Biochemist: The surface this antibody Fv covers is a largely nonpolar patch, edged with charged residues, on a GIY-YIG nuclease family protein from Bacillaceae.

The target sequence is MELNNYLSLFDDYIVAPGFNRSDISKWFSMNKHKDNNRGVYAILNYKLEILYIGSSIDLRNRVPHHLYQDKLTGYFQDVLLVGIKYVAEGDVTGLERDYIRKLKPKLNKYRYNFRS

The starting Fv is VH: QVQLQESGPGLVKPSETLSLTCTVSGSSLRHSNFHWVRQPPGKGLEGLGVIYYNGGTYYNSALMSRVTISKDNSKSQVSLKMSSLTAADTAVYYCARDDIVQGFDVWGQGTTVTVSS VL: DIQMTQSPSSLSASLGDRVTISCSASQGISYRINWYQQKPDGTVKLLIYYADGLQSGVPSRFSGSGSGTDYTLTISSLQPEDIATYYCQQNGGSPPTFGGGTKLEIK

Predicted starting complex, target first:
Amino acid sequence: MELNNYLSLFDDYIVAPGFNRSDISKWFSMNKHKDNNRGVYAILNYKLEILYIGSSIDLRNRVPHHLYQDKLTGYFQDVLLVGIKYVAEGDVTGLERDYIRKLKPKLNKYRYNFRS
Amino acid sequence: QVQLQESGPGLVKPSETLSLTCTVSGSSLRHSNFHWVRQPPGKGLEGLGVIYYNGGTYYNSALMSRVTISKDNSKSQVSLKMSSLTAADTAVYYCARDDIVQGFDVWGQGTTVTVSS
Amino acid sequence: DIQMTQSPSSLSASLGDRVTISCSASQGISYRINWYQQKPDGTVKLLIYYADGLQSGVPSRFSGSGSGTDYTLTISSLQPEDIATYYCQQNGGSPPTFGGGTKLEIK
């Protein structure tokens, strides 16, 4: 039910068994379209809660790094899916800020608080 | 509402190739994945593999050399091919759908396949 | 592939009994387990998704729990229509795999 509220906000979803790094890499290799590598991503847990929102001009490298090689990786044990809003041209960080303000992800404050 | 209907031959000979089709009707589901599951007589459910909405496939490792799952979005069909049949492949064959939640929430009625000389 | 060990393989219980069925995965599956009911006519129905999510239209006497490798399905008060075979199925690794099943009968 809550997923239907999010379906219009995202263009695509990474859905992979167990969210292992090799399965995520396989997902990206099947989505080779040039415009499908820049955008905003949202990490959702099995309760459909939005854990984290980020953006990148290189999603193929950034999403797996964030899931597996970042200080927040320990919070991503129960990830169900990653939603993606593609941004072919222009400012990915502006859209990221809009999504963070709108969706209020649970973990973004931890990354932000390093600067203060 | 999404409905699944399996179709194919009921009787096939050993060493031949099984071809089954699952016809998907109802709403378009851009993020649905489709599974083939079989059940030999008197035995449990055995997953054969899955095709993801983006075309990625994963197969049961014991069967992967002889199983191919494909789909045709224009026909709303998912297909199973299984080569080198033996009597052990006699079973009811189901197709099933999962969506983003990853539970098989829609099942076909199943089609019986008998492998016999 | 991830192996699912389901127990018991068969079970006989009285109406109103609390029934518990267990599944153990060969590695951690992080709640990625579903439970299905197969009626004697062969009809298969999803009961529980993602370890503890109750599927729409499923009576509240069904519940799921567990973590890591060990998961259970519970029927709080057995009803006549619950005569069926029950299967767990993991989606924590590809391909998805099923437990061996538990045939439930009323004694």
């Amino acid at each position: 039910m809550e997923l239907n509220n999010y379906l219009s906000l995202f263009d695509d979803y990474i859905v992979a068994p167990g969210f292992n790094r090799s399965d995520i890499s396989k997902w990206f290799s099947m989505n080779k379209h040039k415009d499908n590598n820049r955008g905003v991503y949202a990490i959702l847990n099995y309760k459909l809660e939005i854990l984290y929102i980020g953006s990148s001009i290189d999603l193929r490298n950034r999403v797996p790094h964030h899931l597996y090689q970042d200080k927040l990786t320990g919070y991503f044990q129960d990830v169900l899916l990653v939603g993606i809003k593609y941004v072919a041209e222009g400012d990915v960080t502006g859209l990221e800020r809009d999504y963070i303000r709108k969706l209020k992800p649970k973990l973004n404050k931890y990354r932000y608080n390093f600067r203060s | 509402q999404v409905q699944l209907q399996e179709s194919g031959p009921g009787l096939v000979k050993p060493s031949e190739t099984l071809s089954l089709t699952c016809t998907v009707s109802g709403s378009s589901l851009r993020h649905s994945n489709f599974h083939w599951v079989r059940q030999p007589p008197g035995k449990g459910l055995e997953g054969l593999g899955v095709i993801y909405y983006n075309g990625g496939t994963y197969y049961n490792s014991a069967l992967m050399s002889r199983v191919t799952i494909s789909k045709d979005n224009s026909k709303s069909q998912v297909s199973l091919k299984m080569s080198s049949l033996t009597a052990a492949d006699t079973a009811v064959y189901y197709c099933a759908r999962d969506d983003i939640v990853q539970g098989f929430d829609v099942w076909g009625q199943g089609t019986t396949v008998t492998v016999s000389s | 592939d991830i192996q699912m060990t389901q127990s018991p393989s068969s079970l006989s219980a009285s109406l109103g009994d609390r029934v518990t069925i267990s599944c153990s995965a060969s590695q951690g599956i992080s709640y990625r387990i579903n439970w299905y009911q197969q009626k004697p006519d062969g009809t298969v129905k999803l009961l529980i998704y993602y370890a503890d999510g109750l599927q729409s239209g499923v009576p509240s006497r069904f519940s799921g729990s567990g973590s890591g490798t060990d998961y259970t399905l519970t029927i709080s008060s057995l009803q006549p229509e619950d005569i069926a075979t029950y299967y767990c199925q993991q989606n924590g690794g590809s391909p998805p795999t099923f437990g061996g099943g538990t045939k439930l009968e009323i004694k």

Structural biologist: The heavy chain (HC) lies over target Tyr13, Val15 and Pro17 and reaches a helix carrying Lys26 and Trp27. The light chain (LC) covers Gly18, Tyr46 and Leu80. All structures and binding outcomes here are computed, not measured. Numbering is sequential along each chain, and residues without HC or LC belong to the target.

Biochemist: The first step is LC Ser94Arg, in CDR-L3, where the serine grazes Pro17. What happens?

Structural biologist: Predicted affinity is lower, and the model cannot place the variant confidently. A long, charged side chain may be a poor partner for the nonpolar proline ring.

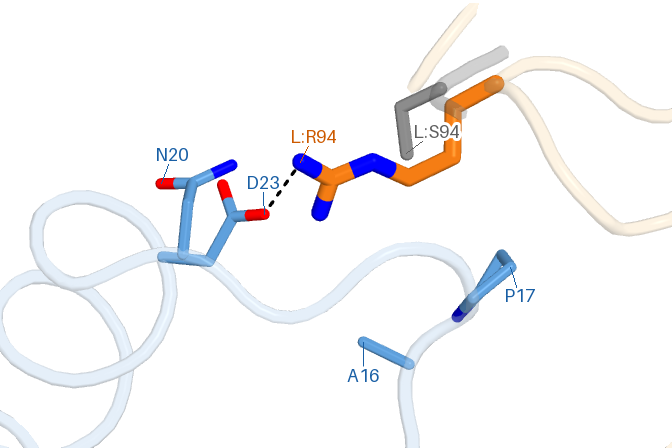
LC Ser94Arg near target Pro17, Asn20 and Asp23, with the old side chain gray, the new one orange and target residues blue. These views use one predicted model apiece and draw its polar contacts as dashes; some don't hold up in repeat predictions, and the text doesn't count them.

Biochemist: What about HC Gly56Met, in CDR-H2? The glycine only brushes Met30.

Structural biologist: It comes out ahead in the prediction and becomes the current lead. The methionine lies against Lys26, Trp27 and Met30, probably burying helix surface that glycine leaves exposed. HC Tyr58 also gains contact with Pro17 and a hydrogen bond to Asp23, while LC Arg32 bonds to the Gln77 backbone.

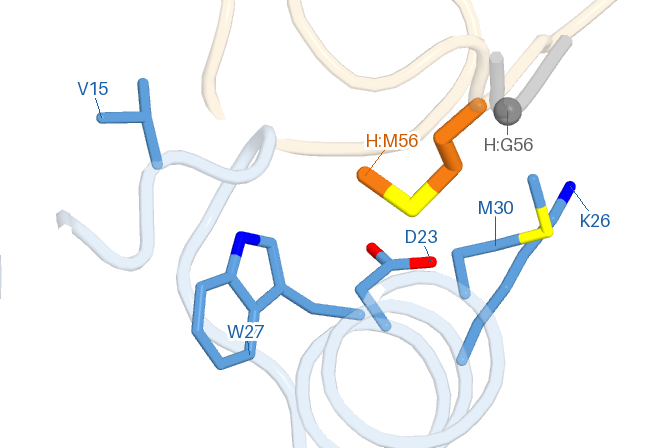
HC Gly56Met beside target Lys26, Trp27 and Met30.

Biochemist: Next come HC Ile100Leu, LC Gly92Thr and LC Ser94Leu. The isoleucine, in CDR-H3, nestles among Leu3, Tyr13, Val15 and Leu81. The glycine skims Pro17 and Gly18, and the serine now rests on Pro17.

Structural biologist: This variant is far less likely to bind, by the model, and has no dependable pose. Leucine branches differently from isoleucine and may misfit that hydrophobic cluster, but either LC substitution could be responsible too.

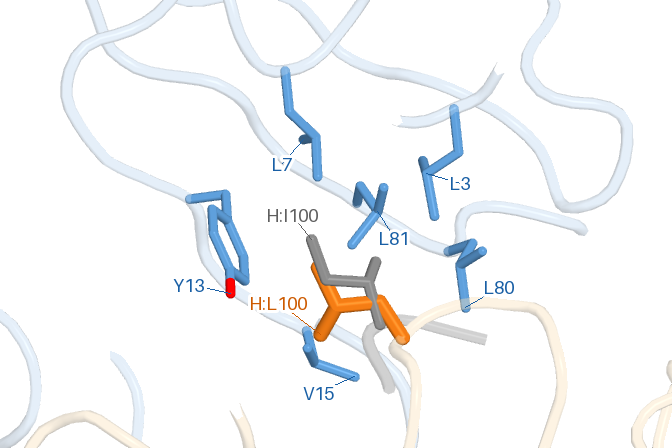
HC Ile100Leu among target Leu3, Tyr13, Val15 and Leu81.

Biochemist: How do HC Gly55Tyr, HC Tyr58Asn and LC Arg32Ser fare? The glycine is just within reach of Met30. The tyrosine contacts Pro17 and Lys26 and hydrogen-bonds to Asp23. The arginine covers Gly18 and bonds to the backbone of Gln77 and Val79.

Structural biologist: Predicted affinity is much lower, with no reliable placement. Shortening both the tyrosine and the arginine plausibly removes anchors on both chains, though their separate costs are unknown.

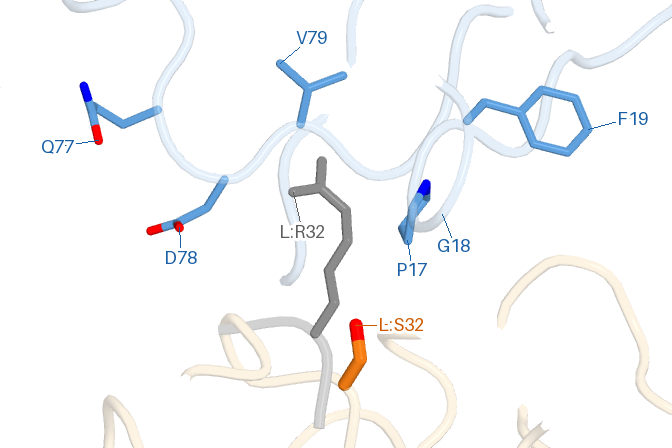
LC Arg32Ser near target Gly18, Gln77 and Val79.

Biochemist: And HC His31Arg, in CDR-H1, where the histidine now leans on Leu7?

Structural biologist: Predicted affinity is about the same, so the current lead stays. The arginine only grazes Leu7, and LC Arg32 loses its bond to Gln77. Neither contact seems decisive here.

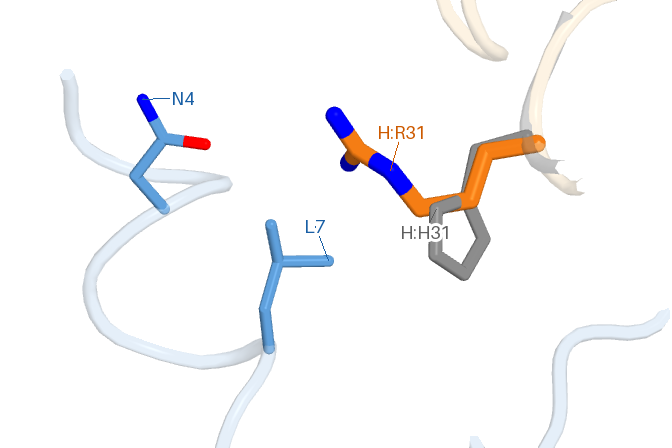
HC His31Arg near target Asn4 and Leu7.

Biochemist: Take HC Tyr53Gln, HC Gly55Arg and LC Asp52Glu. The tyrosine hydrogen-bonds to Asp12, Trp27 and the Tyr13 backbone. The glycine and aspartate lightly touch Met30 and Tyr46, respectively.

Structural biologist: They come out far behind in the prediction, without a trustworthy pose. Replacing HC Gly55 may strain the loop, since glycine allows backbone angles that other residues resist, but this combination cannot single out a cause.

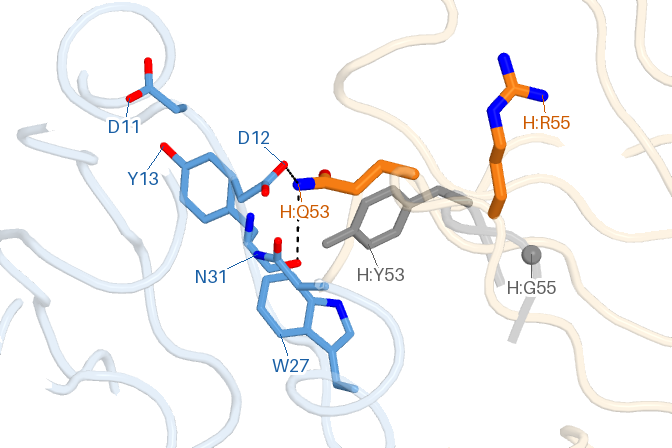
HC Tyr53Gln and HC Gly55Arg near target Asp12, Tyr13 and Trp27.

Biochemist: What of LC Ser30His, LC Arg32Val and LC Gly92Thr? The serine skims Gln77, the arginine holds Gly18, Gln77 and Val79, and the glycine borders Pro17 and Gly18.

Structural biologist: By the model, binding is much less likely, and the pose is uncertain. Valine's side chain cannot donate hydrogen bonds to backbone carbonyls as arginine's does, which may matter. Threonine might also crowd the target loop.

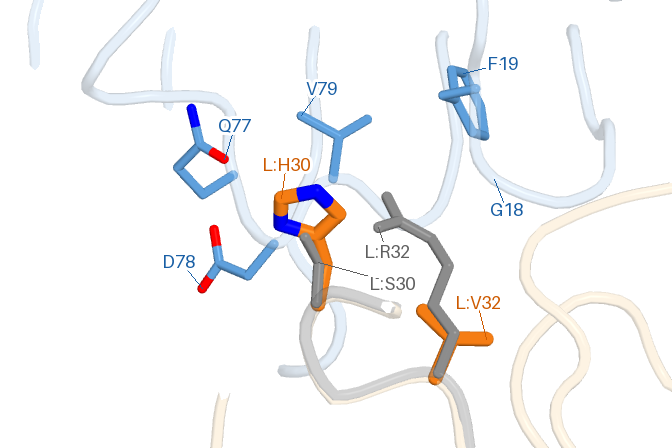
LC Arg32Val and LC Ser30His, laid onto the earlier design's pose, near target Gly18, Gln77 and Val79.

Biochemist: In CDR-H3, we have HC Ile100Leu, HC Val101Phe and HC Gln102Phe. The isoleucine sits in its hydrophobic cluster, the valine brushes Leu80, and the glutamine lies on Val15.

Structural biologist: Predicted affinity is lower. HC Phe101 meets Val15 and Pro17, and HC Phe102 meets Leu3, Leu48 and Leu80, but HC Leu100 only skims Leu7, Leu80 and Leu81. HC Tyr58 also leaves Pro17 and Lys26. The extra bulk seems to rearrange the interface at the expense of existing packing.

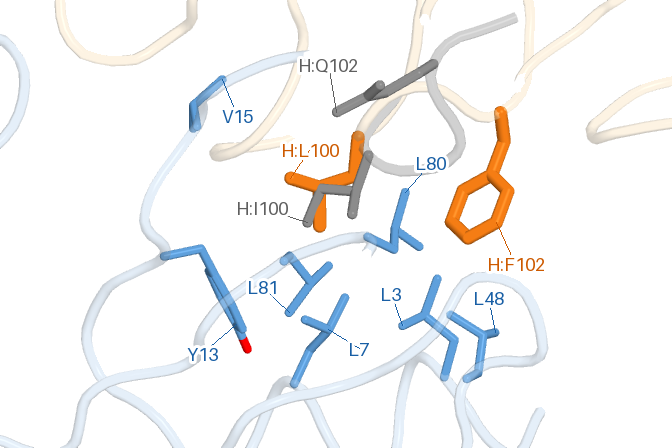
HC Ile100Leu and HC Gln102Phe near target Leu3, Tyr13, Leu48 and Leu80.

Biochemist: Then LC Gly93Asn, where the glycine makes slight contact with Pro17 and Gly18?

Structural biologist: That comes out behind in the prediction. The asparagine grazes Pro17, Asn20 and Asp23, and LC Gly92 gains a backbone hydrogen bond with Gly18. However, LC Arg32 loses Gly18 and Gln77, and HC Tyr58 loses Lys26. The added side chain may unsettle neighboring contacts while contributing little itself.

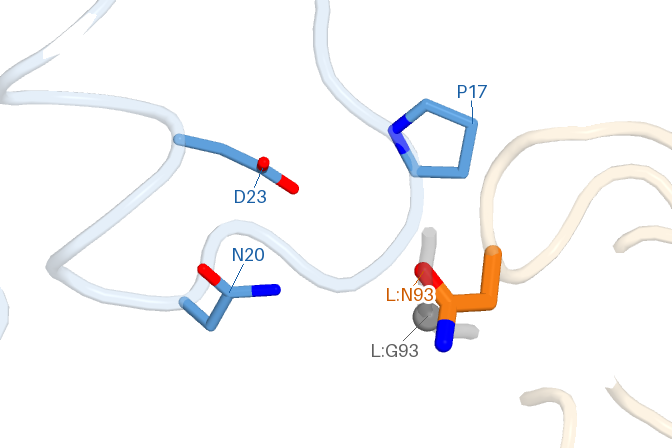
LC Gly93Asn beside target Pro17, Asn20 and Asp23.

Biochemist: Consider HC Asn33Leu, HC Asn54Gly and HC Val101Thr. The old residues make only light contacts: the first with Val15, the second with Trp27, Met30 and Asn31, and the third with Leu80.

Structural biologist: Predicted affinity is far lower, and no clear pose emerges. Such slight contacts don't explain it, although threonine would put a hydroxyl beside a nonpolar leucine.

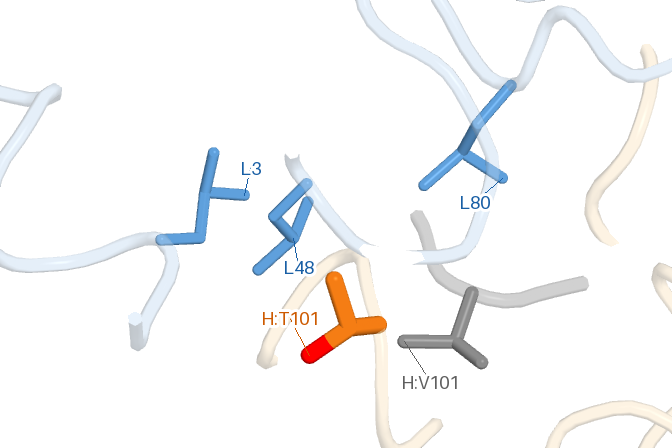
HC Val101Thr near target Leu3, Leu48 and Leu80.

Biochemist: What follows from HC Tyr52Arg, LC Ser30Tyr and LC Ser94Tyr? The tyrosine rests on Val15 and Pro17, LC Ser30 brushes Gln77, and LC Ser94 contacts Pro17.

Structural biologist: The design is much less likely to bind, by the model, which cannot settle on its position. Trading a ring for a charge over Val15 and Pro17 is a plausible cause, but the bulky LC additions may contribute.

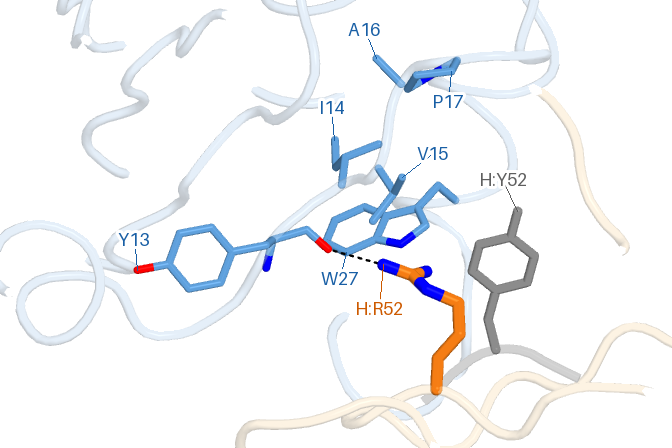
HC Tyr52Arg beside target Val15, Ala16 and Pro17.

Biochemist: Now HC Tyr53Ser, HC Asp99Leu and LC Tyr50Leu. HC Tyr53 bonds to Asp12, Tyr13 and Trp27, the aspartate has no consistent partner, and LC Tyr50 lies against Tyr46 and Leu80.

Structural biologist: Predicted affinity is higher, and all three enter the current lead. The serine makes no lasting contact, HC Leu99 grazes Asn4, and LC Leu50 keeps Leu80. HC Arg30 now bonds to the Asp11 backbone, HC Gln102 reaches Leu3, and LC Arg32 meets Leu80, while HC Thr57 and HC Tyr58 release Lys26. The Fv may be settling differently, with no single substitution clearly responsible. The HC Tyr53 hydrogen bonds appear dispensable in this setting.

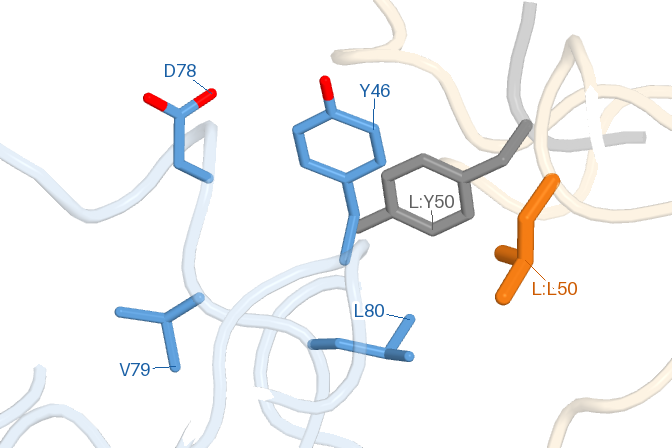
LC Tyr50Leu near target Tyr46 and Leu80.

Biochemist: How about HC Tyr52Trp, HC Asn54Tyr and LC Ser94Thr? In the current lead, the tyrosine lies on Phe19, the asparagine rests on Trp27, and the serine skims Gly18.

Structural biologist: This set comes out ahead in the prediction and is carried forward. HC Trp52 spans Val15, Ala16 and Pro17, HC Tyr54 covers Lys26, Trp27 and Met30, and LC Thr94 sits on Pro17. HC His31 also gains Asp12 and a hydrogen bond to the Asp11 backbone. Broader burial of nonpolar surface probably helps, though the credit cannot be divided from this step.

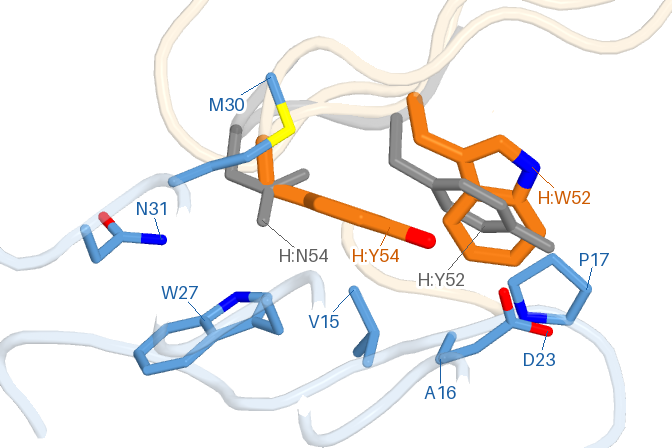
HC Asn54Tyr and HC Tyr52Trp near target Val15, Pro17, Trp27 and Met30.

Biochemist: HC Trp52Tyr, HC Ser53Tyr and HC Tyr54Asn restore starting residues. The tryptophan covers Val15 through Pro17, the serine brushes Val15, and the tyrosine lies along the helix. What is the result?

Structural biologist: Binding is less likely, by the model. HC Tyr53 regains its bonds to Asp12 and the Tyr13 backbone, but HC Tyr52 keeps only Val15, and HC Asn54 merely skims Trp27, Met30 and Asn31. The recovered hydrogen bonds apparently don't repay the lost packing.

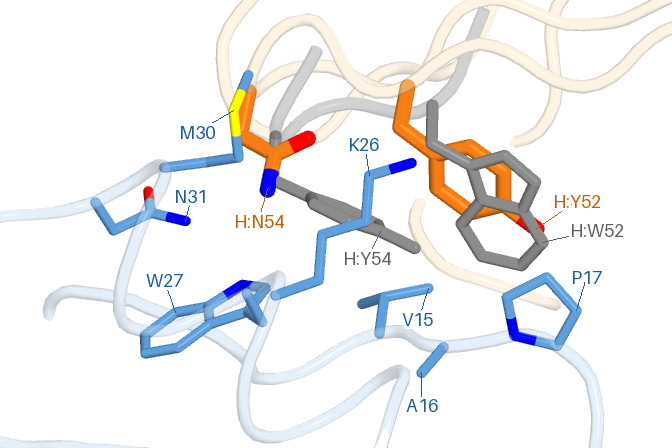
HC Tyr54Asn and HC Trp52Tyr near target Val15, Pro17, Trp27 and Met30.

Biochemist: And HC Trp52Tyr alone, replacing the ring over Val15, Ala16 and Pro17?

Structural biologist: Predicted affinity is essentially unchanged, and the current lead keeps tryptophan. Tyrosine still rests on Pro17, so either ring seems adequate. That suggests the previous step's loss involves HC positions 53 and 54.

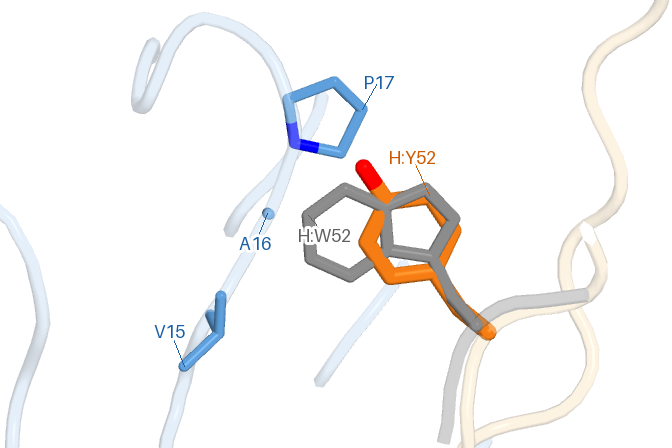
HC Trp52Tyr beside target Val15, Ala16 and Pro17.

Biochemist: Suppose HC Trp52Tyr comes with LC Gly93Asn and LC Thr94Tyr. The tryptophan and threonine share Pro17, and the glycine has no regular contact.

Structural biologist: The prediction puts that behind. Both tyrosines contact Pro17, and the asparagine grazes Pro17 and Gly18, but HC His31 loses Asp11 and Asp12, and HC Tyr54 loses Lys26. Since HC Trp52Tyr alone is neutral, added bulk in CDR-L3 is the likelier cause.

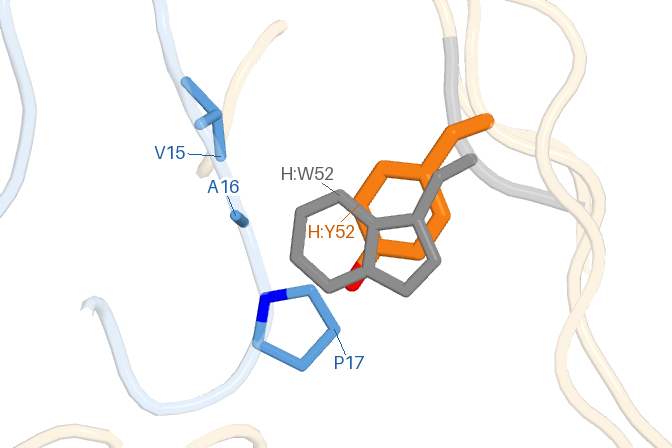
HC Trp52Tyr near target Val15, Ala16 and Pro17.

Biochemist: What about HC Trp52Tyr with HC Leu29Phe and HC His31Arg? The tryptophan covers Val15 through Pro17, and the leucine has no steady partner. The histidine bonds to the Asp11 backbone and lies against Asp12 and Tyr13.

Structural biologist: Predicted affinity is much lower. HC Tyr52 holds Val15 and Pro17, and HC Phe29 finds no partner, while HC Arg31 only brushes Leu7, Phe10, Asp11 and Tyr13. HC Arg30 loses its Asp11 bond too. Arginine is tolerated earlier, so the histidine may matter more now that it engages this strand, or phenylalanine may distort the loop.

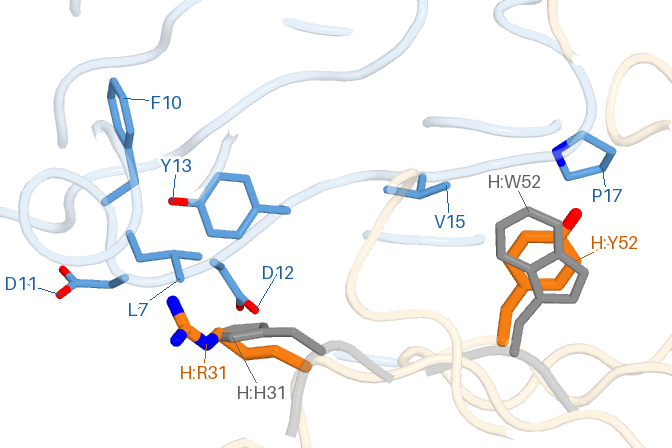
HC His31Arg and HC Trp52Tyr near target Asp11, Asp12, Tyr13 and Pro17.

Biochemist: Which design is best overall?

Structural biologist: The current lead, carrying HC Tyr52Trp, Tyr53Ser, Asn54Tyr, Gly56Met and Asp99Leu, with LC Tyr50Leu and Ser94Thr. Its predicted affinity is far higher than the starting design's, and its modelled interface is moderately confident.

Its sequence is VH: QVQLQESGPGLVKPSETLSLTCTVSGSSLRHSNFHWVRQPPGKGLEGLGVIWSYGMTYYNSALMSRVTISKDNSKSQVSLKMSSLTAADTAVYYCARDLIVQGFDVWGQGTTVTVSS VL: DIQMTQSPSSLSASLGDRVTISCSASQGISYRINWYQQKPDGTVKLLIYLADGLQSGVPSRFSGSGSGTDYTLTISSLQPEDIATYYCQQNGGTPPTFGGGTKLEIK

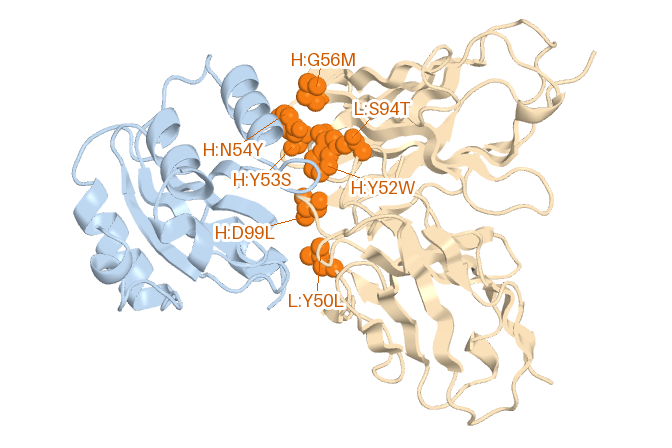
The final complex, with the target pale blue, the binder pale orange and side chains that differ from the start as orange spheres.

Biochemist: So what does this target want from a binder?

Structural biologist: The predictions favor nonpolar coverage with hydrogen bonds around it. On the Trp27 and Met30 helix, they favor HC Met56, the only gain isolated to one substitution, and probably HC Tyr54. Pro17 suits tryptophan or tyrosine at HC position 52 and a compact residue such as LC Thr94. HC Ile100, HC Val101 and LC Leu50 cover the hydrophobic patch around Leu3, Tyr13 and Leu80. Hydrogen bonds run from HC Arg30 and HC His31 to the Asp11 backbone, from HC Tyr58 to Asp23, and from LC Arg32 to the Val79 backbone.

The predictions disfavor arginine at LC position 94 and asparagine at LC position 93. They also caution against shortening LC Arg32, enlarging CDR-H3 side chains, or replacing HC Ile100, HC Gly55 or LC Gly92, although those changes appear only in combinations.